Client: The site on our target, an ArsR-family transcriptional regulator from Nocardiopsis, mixes acidic and other polar side chains with greasy leucines. How can a nanobody satisfy both?

The target sequence is MVFMLTSEQRLSAIQRLGRALSDPTRCRLLLALLDGPHYPAGLADQLGLTRQNVSNHLACLRDCGLVSTSARGRQVSYALVDDSLAHALEDLLRVVWGTAQPHEAPGEPRSA

The starting nanobody is EVQLVESGGGLVQAGGSLRLSCVASGITDSSRTMAWYRQPPGNERDWVATIGRYLISYADSVKGRFTVSRDNAKNTLYLQMNSLEPEDTATYYCWDDRHQIWGQGTLVTVSS

Backbone model:
């Protein structure tokens, strides 16, 4: 089975991820889903959004390939597509938290 | 079977504080998303606060006054309520999003 992407497909995938992450609401949804599956009604409550707004954002995340759905009787739950995405999001939080203190600051003279 | 039991409600004067507890009984995943809702007399149930692994969210009406927390070892969810106002009078319910269940509620009455 061939699962390698072309260079253009890889660029497109990264661009879709970037668009998904550029919206604060979609970021909050992804963070909530790190806990496991959620239902749109609960997500709407906890984010202070309408059911329709949450559904629109979840559809965008699904179209970007970041979330999947499962039917649970009359309800549909949403989850991150796999553990690799969850780990990547957790790593992104670590970088943004401030582990990005670069060695590259120029021109600290040796003053001692 | 998972059940939620709230406690800590009571009568308190405006400006006072209360701490609510919600103990989950049965076998549960301690890192799941849980929430507090409240139902003022004669009104619908309103969302108050949610705690997940990576997100904590509050309704605008309680931000800065209420703090949700949990002790995963005890399967217990807490709501610290400070600077209580008469408008906070309600029955407070614990909600387990994963199992889609409510607790029985604990009454909080804030007198002016």
């Amino acid at each position: 089975m061939v699962f390698m992407l072309t260079s253009e497909q890889r660029l497109s995938a990264i661009q879709r991820l970037g668009r998904a992450l550029s919206d604060p609401t979609r970021c909050r949804l992804l963070l909530a889903l790190l806990d496991g599956p959620h239902y749109p009604a609960g997500l709407a409550d906890q984010l202070g959004l309408t059911r329709q707004n949450v559904s629109n954002h979840l559809a965008c995340l699904r179209d970007c390939g970041l979330v999947s759905t499962s039917a649970r009787g009359r309800q549909v739950s949403y989850a991150l597509v796999d553990d690799s995405l969850a780990h990547a999001l957790e790593d992104l939080l670590r970088v943004v938290w401030g582990t990005a203190q670069p060695h590259e600051a120029p021109g600290e003279p040796r003053s001692a | 079977e998972v059940q939620l039991v709230e406690s800590g409600g009571g009568l308190v004067q405006a400006g006072g504080s209360l701490r609510l507890s919600c103990v989950a009984s049965g076998i549960t995943d301690s890192s799941r998303t849980m929430a507090w809702y409240r139902q003022p007399p004669g009104n619908e149930r309103d969302w108050v606060a949610t705690i997940g692994r990576y997100l904590i969210s509050y309704a605008d009406s309680v931000k800065g006054r209420f703090t949700v927390s949990r002790d995963n070892a005890k399967n217990t969810l807490y709501l610290q309520m400070n600077s209580l106002e008469p408008e906070d009078t309600a029955t407070y319910y614990c909600w387990d999003d994963r199992h889609q269940i409510w607790g029985q509620g604990t009454l909080v009455t804030v007198s002016s």

Consultant: It has to cover the greasy surfaces without stranding polar groups. Every structure and outcome here comes from computation, not from an assay. Numbering is sequential along each chain, with no antibody scheme. Substitutions are always in the binder, and each mutant is compared with the template, the best design so far, which stays until it is beaten.

Client: Predict the outcome of T33D+R53H on complex formation.

Consultant: It is predicted to be disfavoured. In the template, T33 in CDR1 hydrogen-bonds to target D35 and H38, while R53 in CDR2 forms salt bridges with target D35 and E90. The mutant has no reliable pose. Adding an acid and removing a positive charge probably suits this acidic patch poorly.

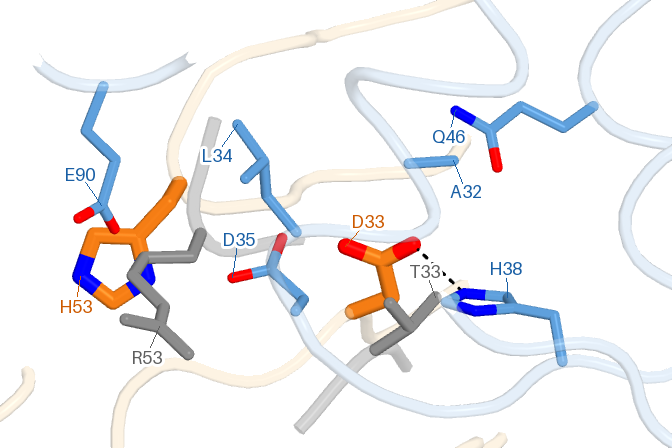
T33D+R53H near target D35, H38 and E90, with old side chains gray, new ones orange and target residues blue. Throughout, dashed lines are the polar contacts of just the one model drawn; the description keeps to bonds found in a majority of the models.

Client: Describe the binding consequence of Y54R+S57R.

Consultant: Decline, as predicted. In CDR2, Y54 lies against target L34 and hydrogen-bonds to E90, and S57 bonds to the backbone of target Q46. The arginines yield no dependable placement, and either could be responsible.

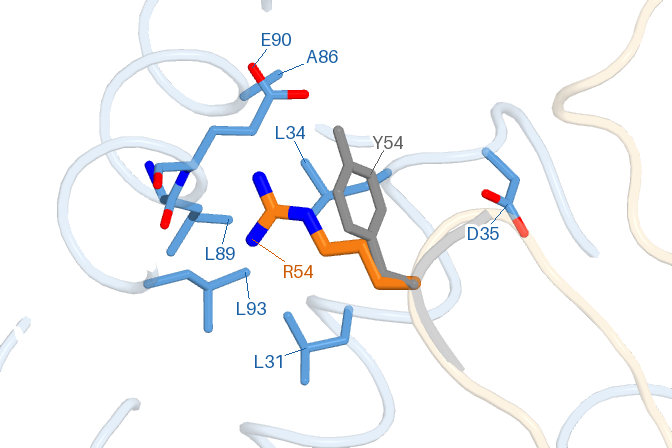
Y54R, overlaid on the template's pose, near target L34 and E90.

Client: Does Q100L cost us anything?

Consultant: Yes, predicted binding drops. Q100 in CDR3 rests against target Y39. Leucine could in principle do likewise, yet the pose becomes uncertain, which that contact doesn't explain.

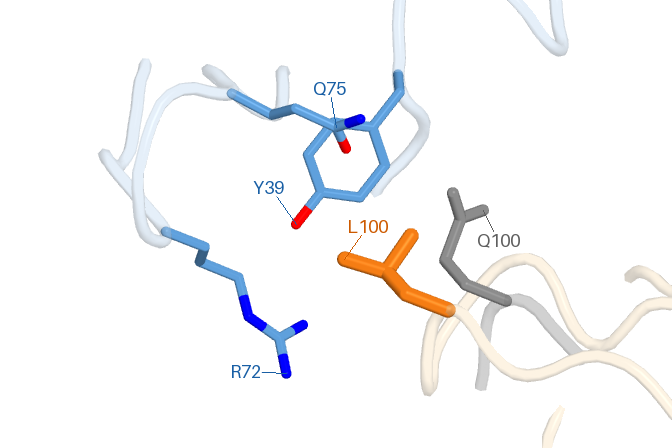
Q100L near target Y39, R72 and Q75.

Client: How does R53L+Q100F affect complex formation?

Consultant: It is predicted to be disfavoured, with no clear docking. Leucine cannot replace R53's salt bridges to target D35 and E90, though phenylalanine replacing Q100 beside target Y39 may share the blame.

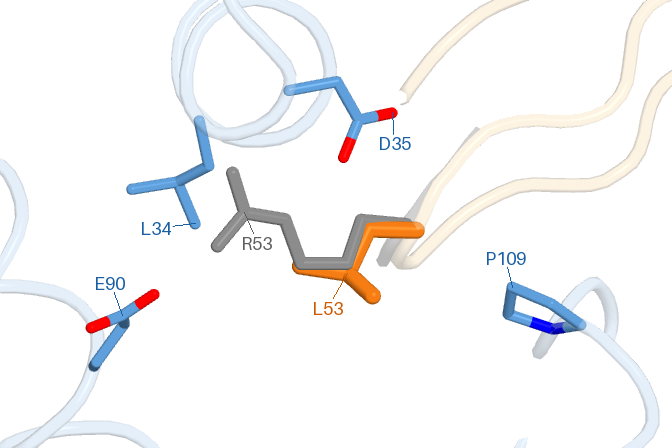
R53L near target L34, D35 and E90.

Client: A verdict on T33Q+L55E?

Consultant: Decline, with no settled pose predicted. L55 in CDR2 covers target L31 and A32, an awkward spot for a charge. Glutamine may also be too long to reproduce T33's hydrogen bonds.

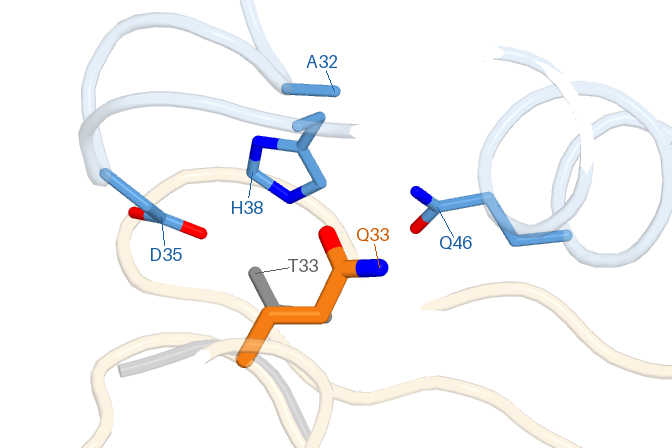
T33Q, overlaid on the template's pose, near target D35 and H38.

Client: Is there a cost to S31H+G52P?

Consultant: Yes, modelled binding weakens and the placement becomes unreliable. S31 in CDR1 and G52 in CDR2 only graze target D35, so contacts explain little. Proline might distort the loop.

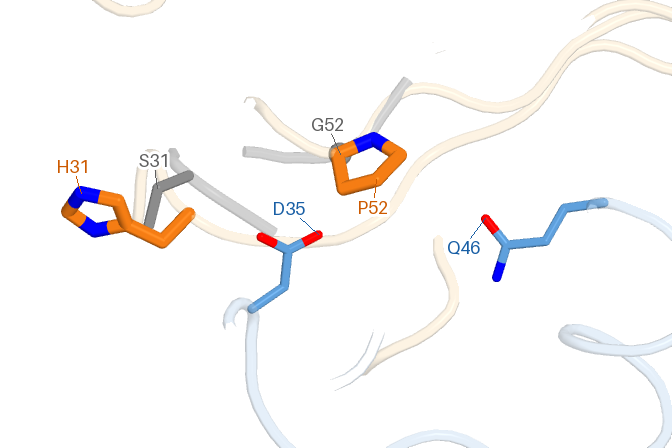
S31H+G52P, overlaid on the template's pose, near target D35 and Q46.

Client: What does Y54N do to complex formation?

Consultant: It is predicted to be disfavoured, leaving no convincing pose. Asparagine is probably too short to cover target L34 and reach E90 as tyrosine does.

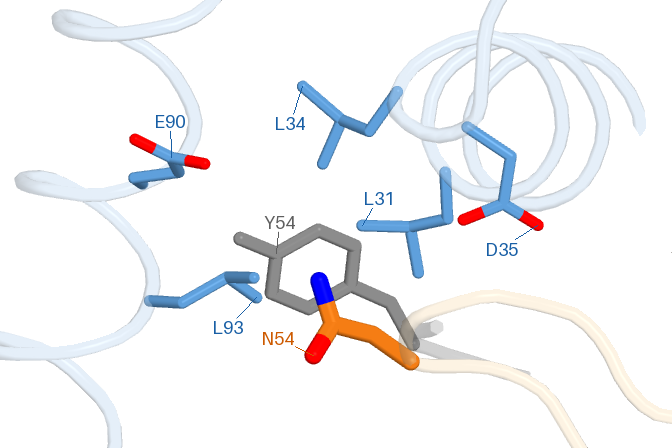
Y54N, overlaid on the template's pose, near target L34, E90 and L93.

Client: And Q100I?

Consultant: Decline, by prediction. As with leucine, the contact with target Y39 gives way to an uncertain pose. Greasiness alone seems insufficient here.

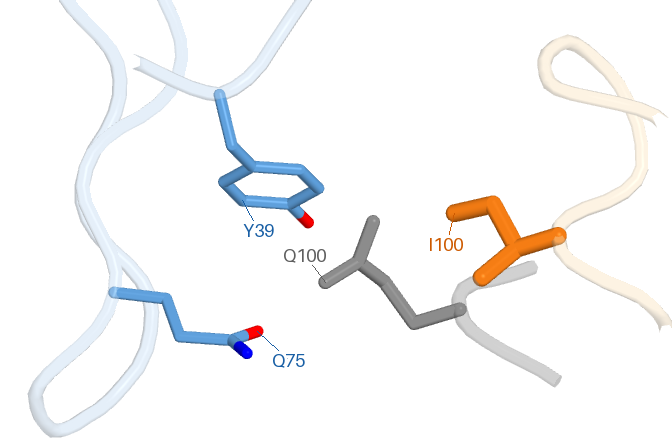
Q100I near target Y39 and Q75.

Client: Does R53N+Y54N cost us binding?

Consultant: Yes, it is predicted to, and no firm pose emerges. Y54N already declines alone, and this pair also removes the charge facing target D35 and E90.

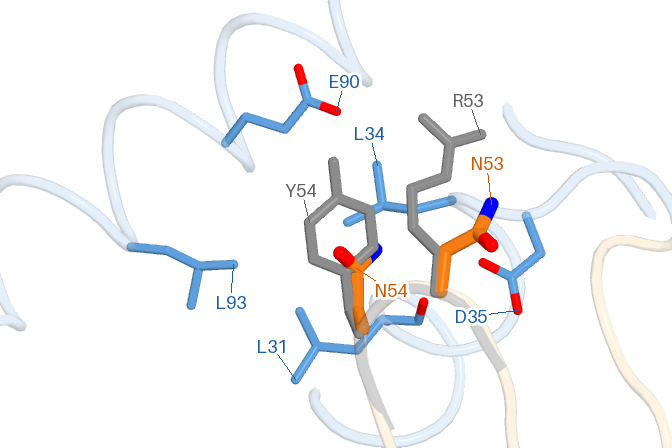
R53N+Y54N, overlaid on the template's pose, near target L34, D35 and E90.

Client: Predict complex formation for Y54H+D97S.

Consultant: It is expected to be disfavoured, with the docking unresolved. Histidine keeps a ring but lacks tyrosine's reach toward target E90, and serine shortens D97, which leans on target H38 from CDR3. Their effects can't be separated.

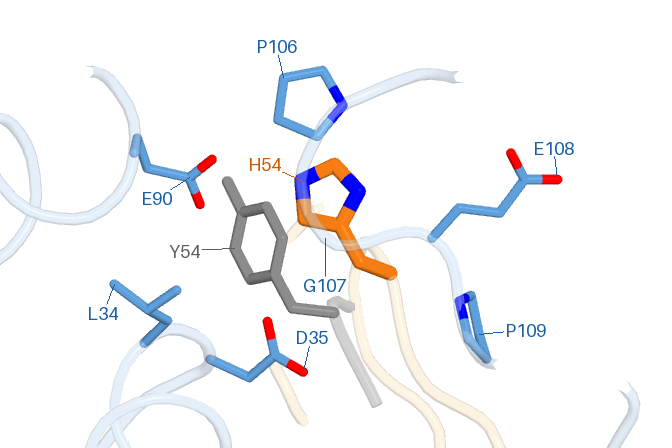
Y54H near target L34, D35 and E90.

Client: Your word for D97L?

Consultant: Decline, in the prediction, again without a trustworthy pose. The surface around target H38 may prefer a polar partner such as aspartate.

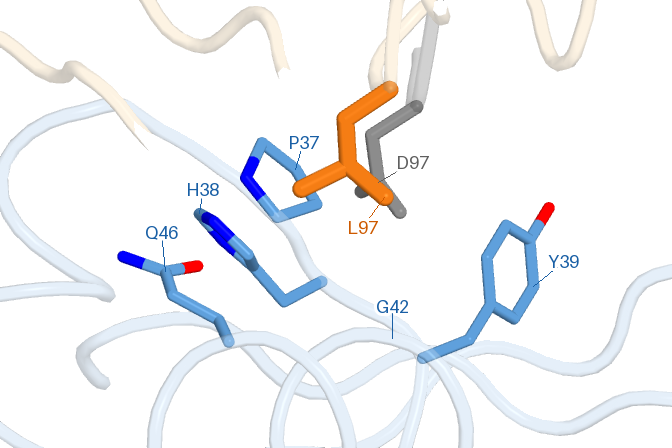
D97L near target H38, Y39 and Q46.

Client: Does L55W+H99N cost us anything?

Consultant: No, it gains a great deal of predicted binding and becomes the template. W55 keeps leucine's contacts with target L31 and A32, extends to Q46 and L47, and hydrogen-bonds to D35. Binder D97 also gains bonds to target H38 and Q46. Tryptophan's broad ring and NH plausibly suit this mixed surface. Position 99 in CDR3 has no steady contact before or after, but its contribution isn't isolated.

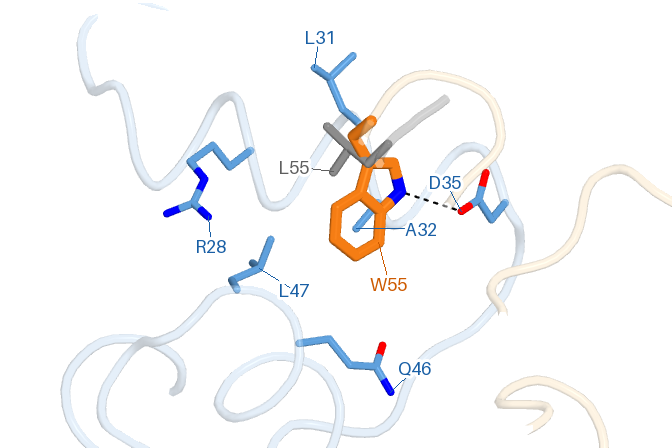
L55W near target L31, A32, D35, Q46 and L47.

Client: How does complex formation fare with T50S+R53E?

Consultant: It is predicted to be strongly disfavoured, with no credible pose. Serine removes a methyl from T50, which touches target Q46 from CDR2. Glutamate reverses R53's charge, probably turning attraction to target E90 into repulsion.

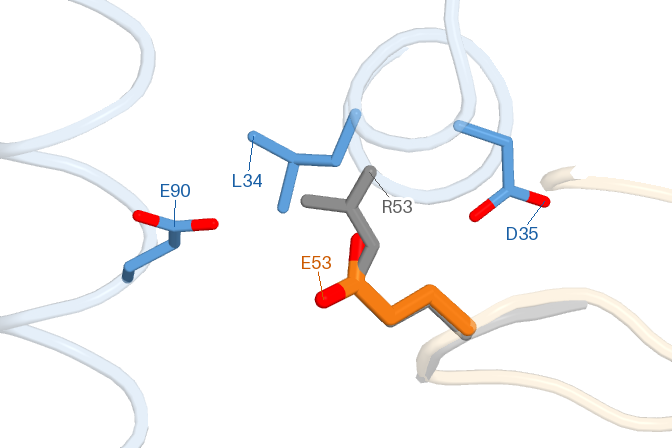
R53E, overlaid on the template's pose, near target D35 and E90.

Client: Sum up S57T+D97E.

Consultant: Improvement, as computed, so this is the new template. T57 keeps the bond to target Q46's backbone but loses serine's bond to R28. E97 trades aspartate's bonds to target H38 and Q46 for packing on H38 and a bond to Y39's backbone, perhaps through its extra reach. Binder framework residue Y37 gains a bond to target Q46 and loses packing on D45. Neither substitution can take sole credit.

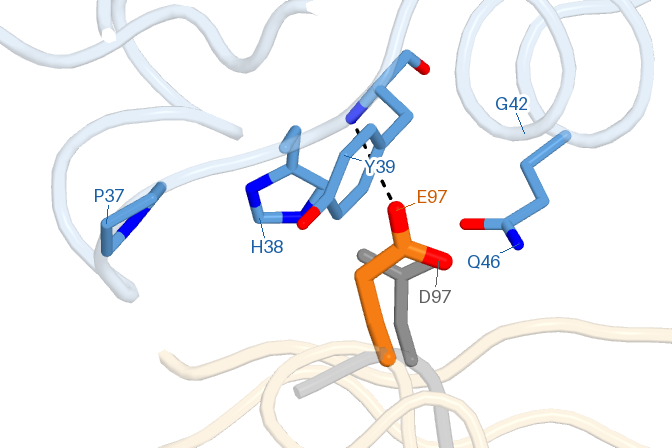
D97E near target H38, Y39 and Q46.

Client: Do we lose anything with R98Q?

Consultant: No, predicted binding rises, and it carries forward. R98 in CDR3 bonds to the backbone of target D35. Glutamine instead settles against G36 and P37 and bonds to P37's backbone. The shorter, neutral side chain seems to fit this loop more closely.

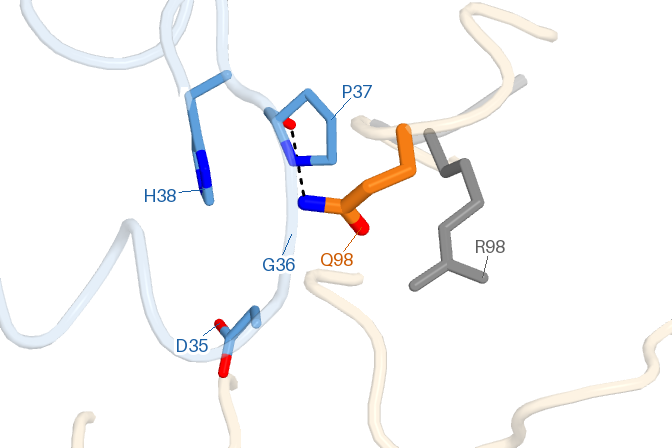
R98Q near target D35, G36 and P37.

Client: What is the outlook for complex formation with T50H+W55N?

Consultant: It is predicted to be strongly disfavoured. H50 still touches target Q46, but N55 abandons tryptophan's packing on A32, Q46 and L47, bonding to D35 and L31's backbone instead. The pose shifts: other bonds form, while binder T33 loses its bond to target D35 and binder Y37 its bond to Q46. New hydrogen bonds apparently don't replace the ring's coverage, though H50 may contribute.

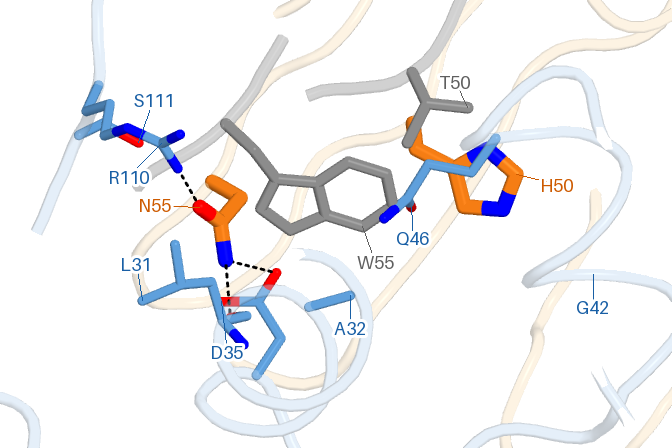
T50H+W55N near target L31, A32, D35 and Q46.

Client: S31N+T33R?

Consultant: Decline, predicted to be steep, with no reliable pose. S31 merely brushes target D35, whereas T33 nestles against D35 and H38 and bonds to both. Arginine may be too bulky there despite its complementary charge.

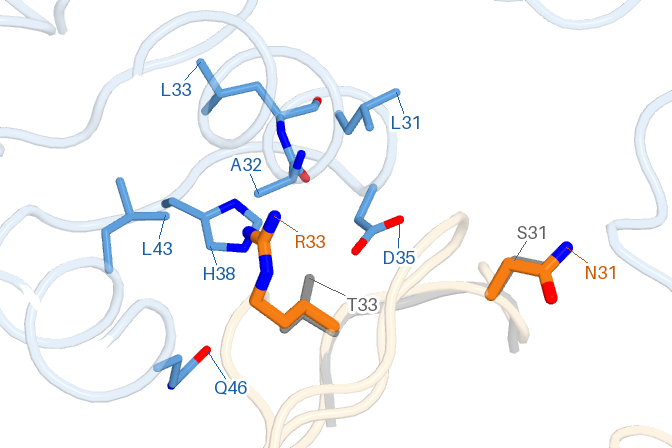
S31N+T33R, overlaid on the template's pose, near target D35 and H38.

Client: Is W55Y any cost to binding?

Consultant: Yes, modelled binding falls. Tyrosine still covers target A32 and Q46 and bonds to Q46, but loses L47 and the bond to D35. Binder R53 gains a salt bridge to target D35, while binder Y37 and Q98 each lose a contact. Tryptophan's larger ring and NH appear to matter.

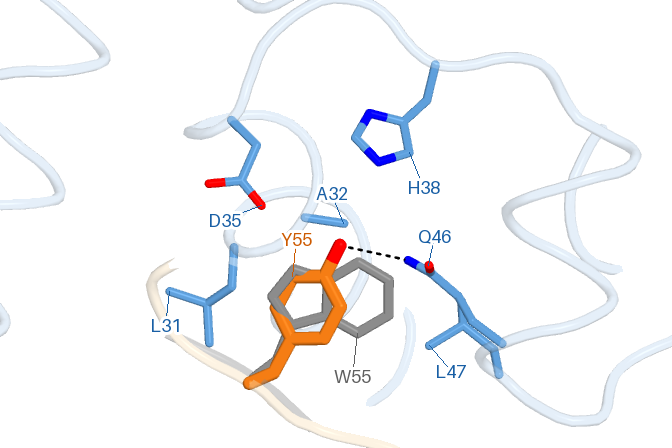
W55Y near target A32, D35, Q46 and L47.

Client: Predict the effect of Q98R+Q100R on complex formation.

Consultant: It is predicted to be disfavoured. R98 returns to target D35's backbone, giving up G36 and P37. R100 stays against target Y39 and adds a bond to Q75, and binder R53 bridges to D35. Undoing R98Q could account for the decline, so R100's own effect is unclear.

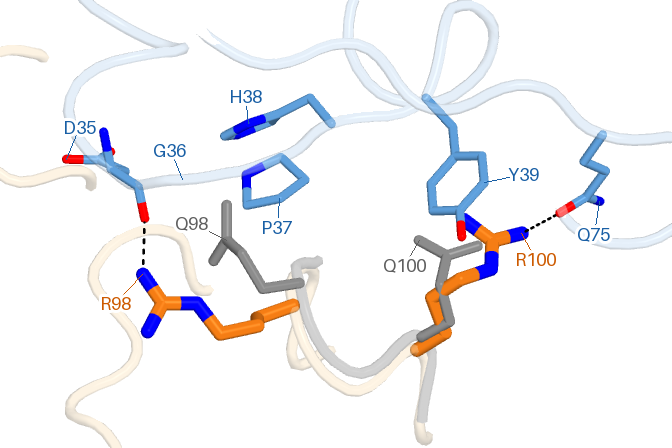
Q98R+Q100R near target D35, P37, Y39 and Q75.

Client: Which design is best overall?

Consultant: The one carrying L55W+S57T+D97E+R98Q+H99N. It is predicted to bind far better than the start, with a confidently modelled interface.

Its sequence is EVQLVESGGGLVQAGGSLRLSCVASGITDSSRTMAWYRQPPGNERDWVATIGRYWITYADSVKGRFTVSRDNAKNTLYLQMNSLEPEDTATYYCWDEQNQIWGQGTLVTVSS

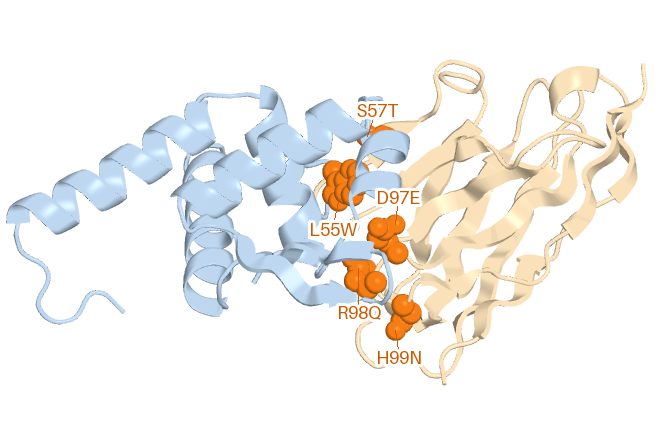
The final complex, with the target pale blue, the binder pale orange and the changed side chains as orange spheres.

Client: So what does this target want from a binder?

Consultant: The predictions favour tryptophan at binder position 55, spanning target A32, Q46 and L47 while bonding to D35, and tyrosine at 54, covering L34 and L93 while bonding to E90. They favour keeping positive R53 and small, polar T33 by the acidic patch, although those two change only in paired substitutions.

Along the target's loop from G36 to Y39, they favour glutamine at binder positions 98 and 100, and glutamate at 97, which arrives together with T57. Binder Y37, W47, T50 and T57 support the contact around target D45 and Q46.

They argue against smaller side chains at 54 or 55, aliphatic ones at 97 or 100, and arginine at 98, and less certainly against bulk at 33 or new acids facing target D35 and E90.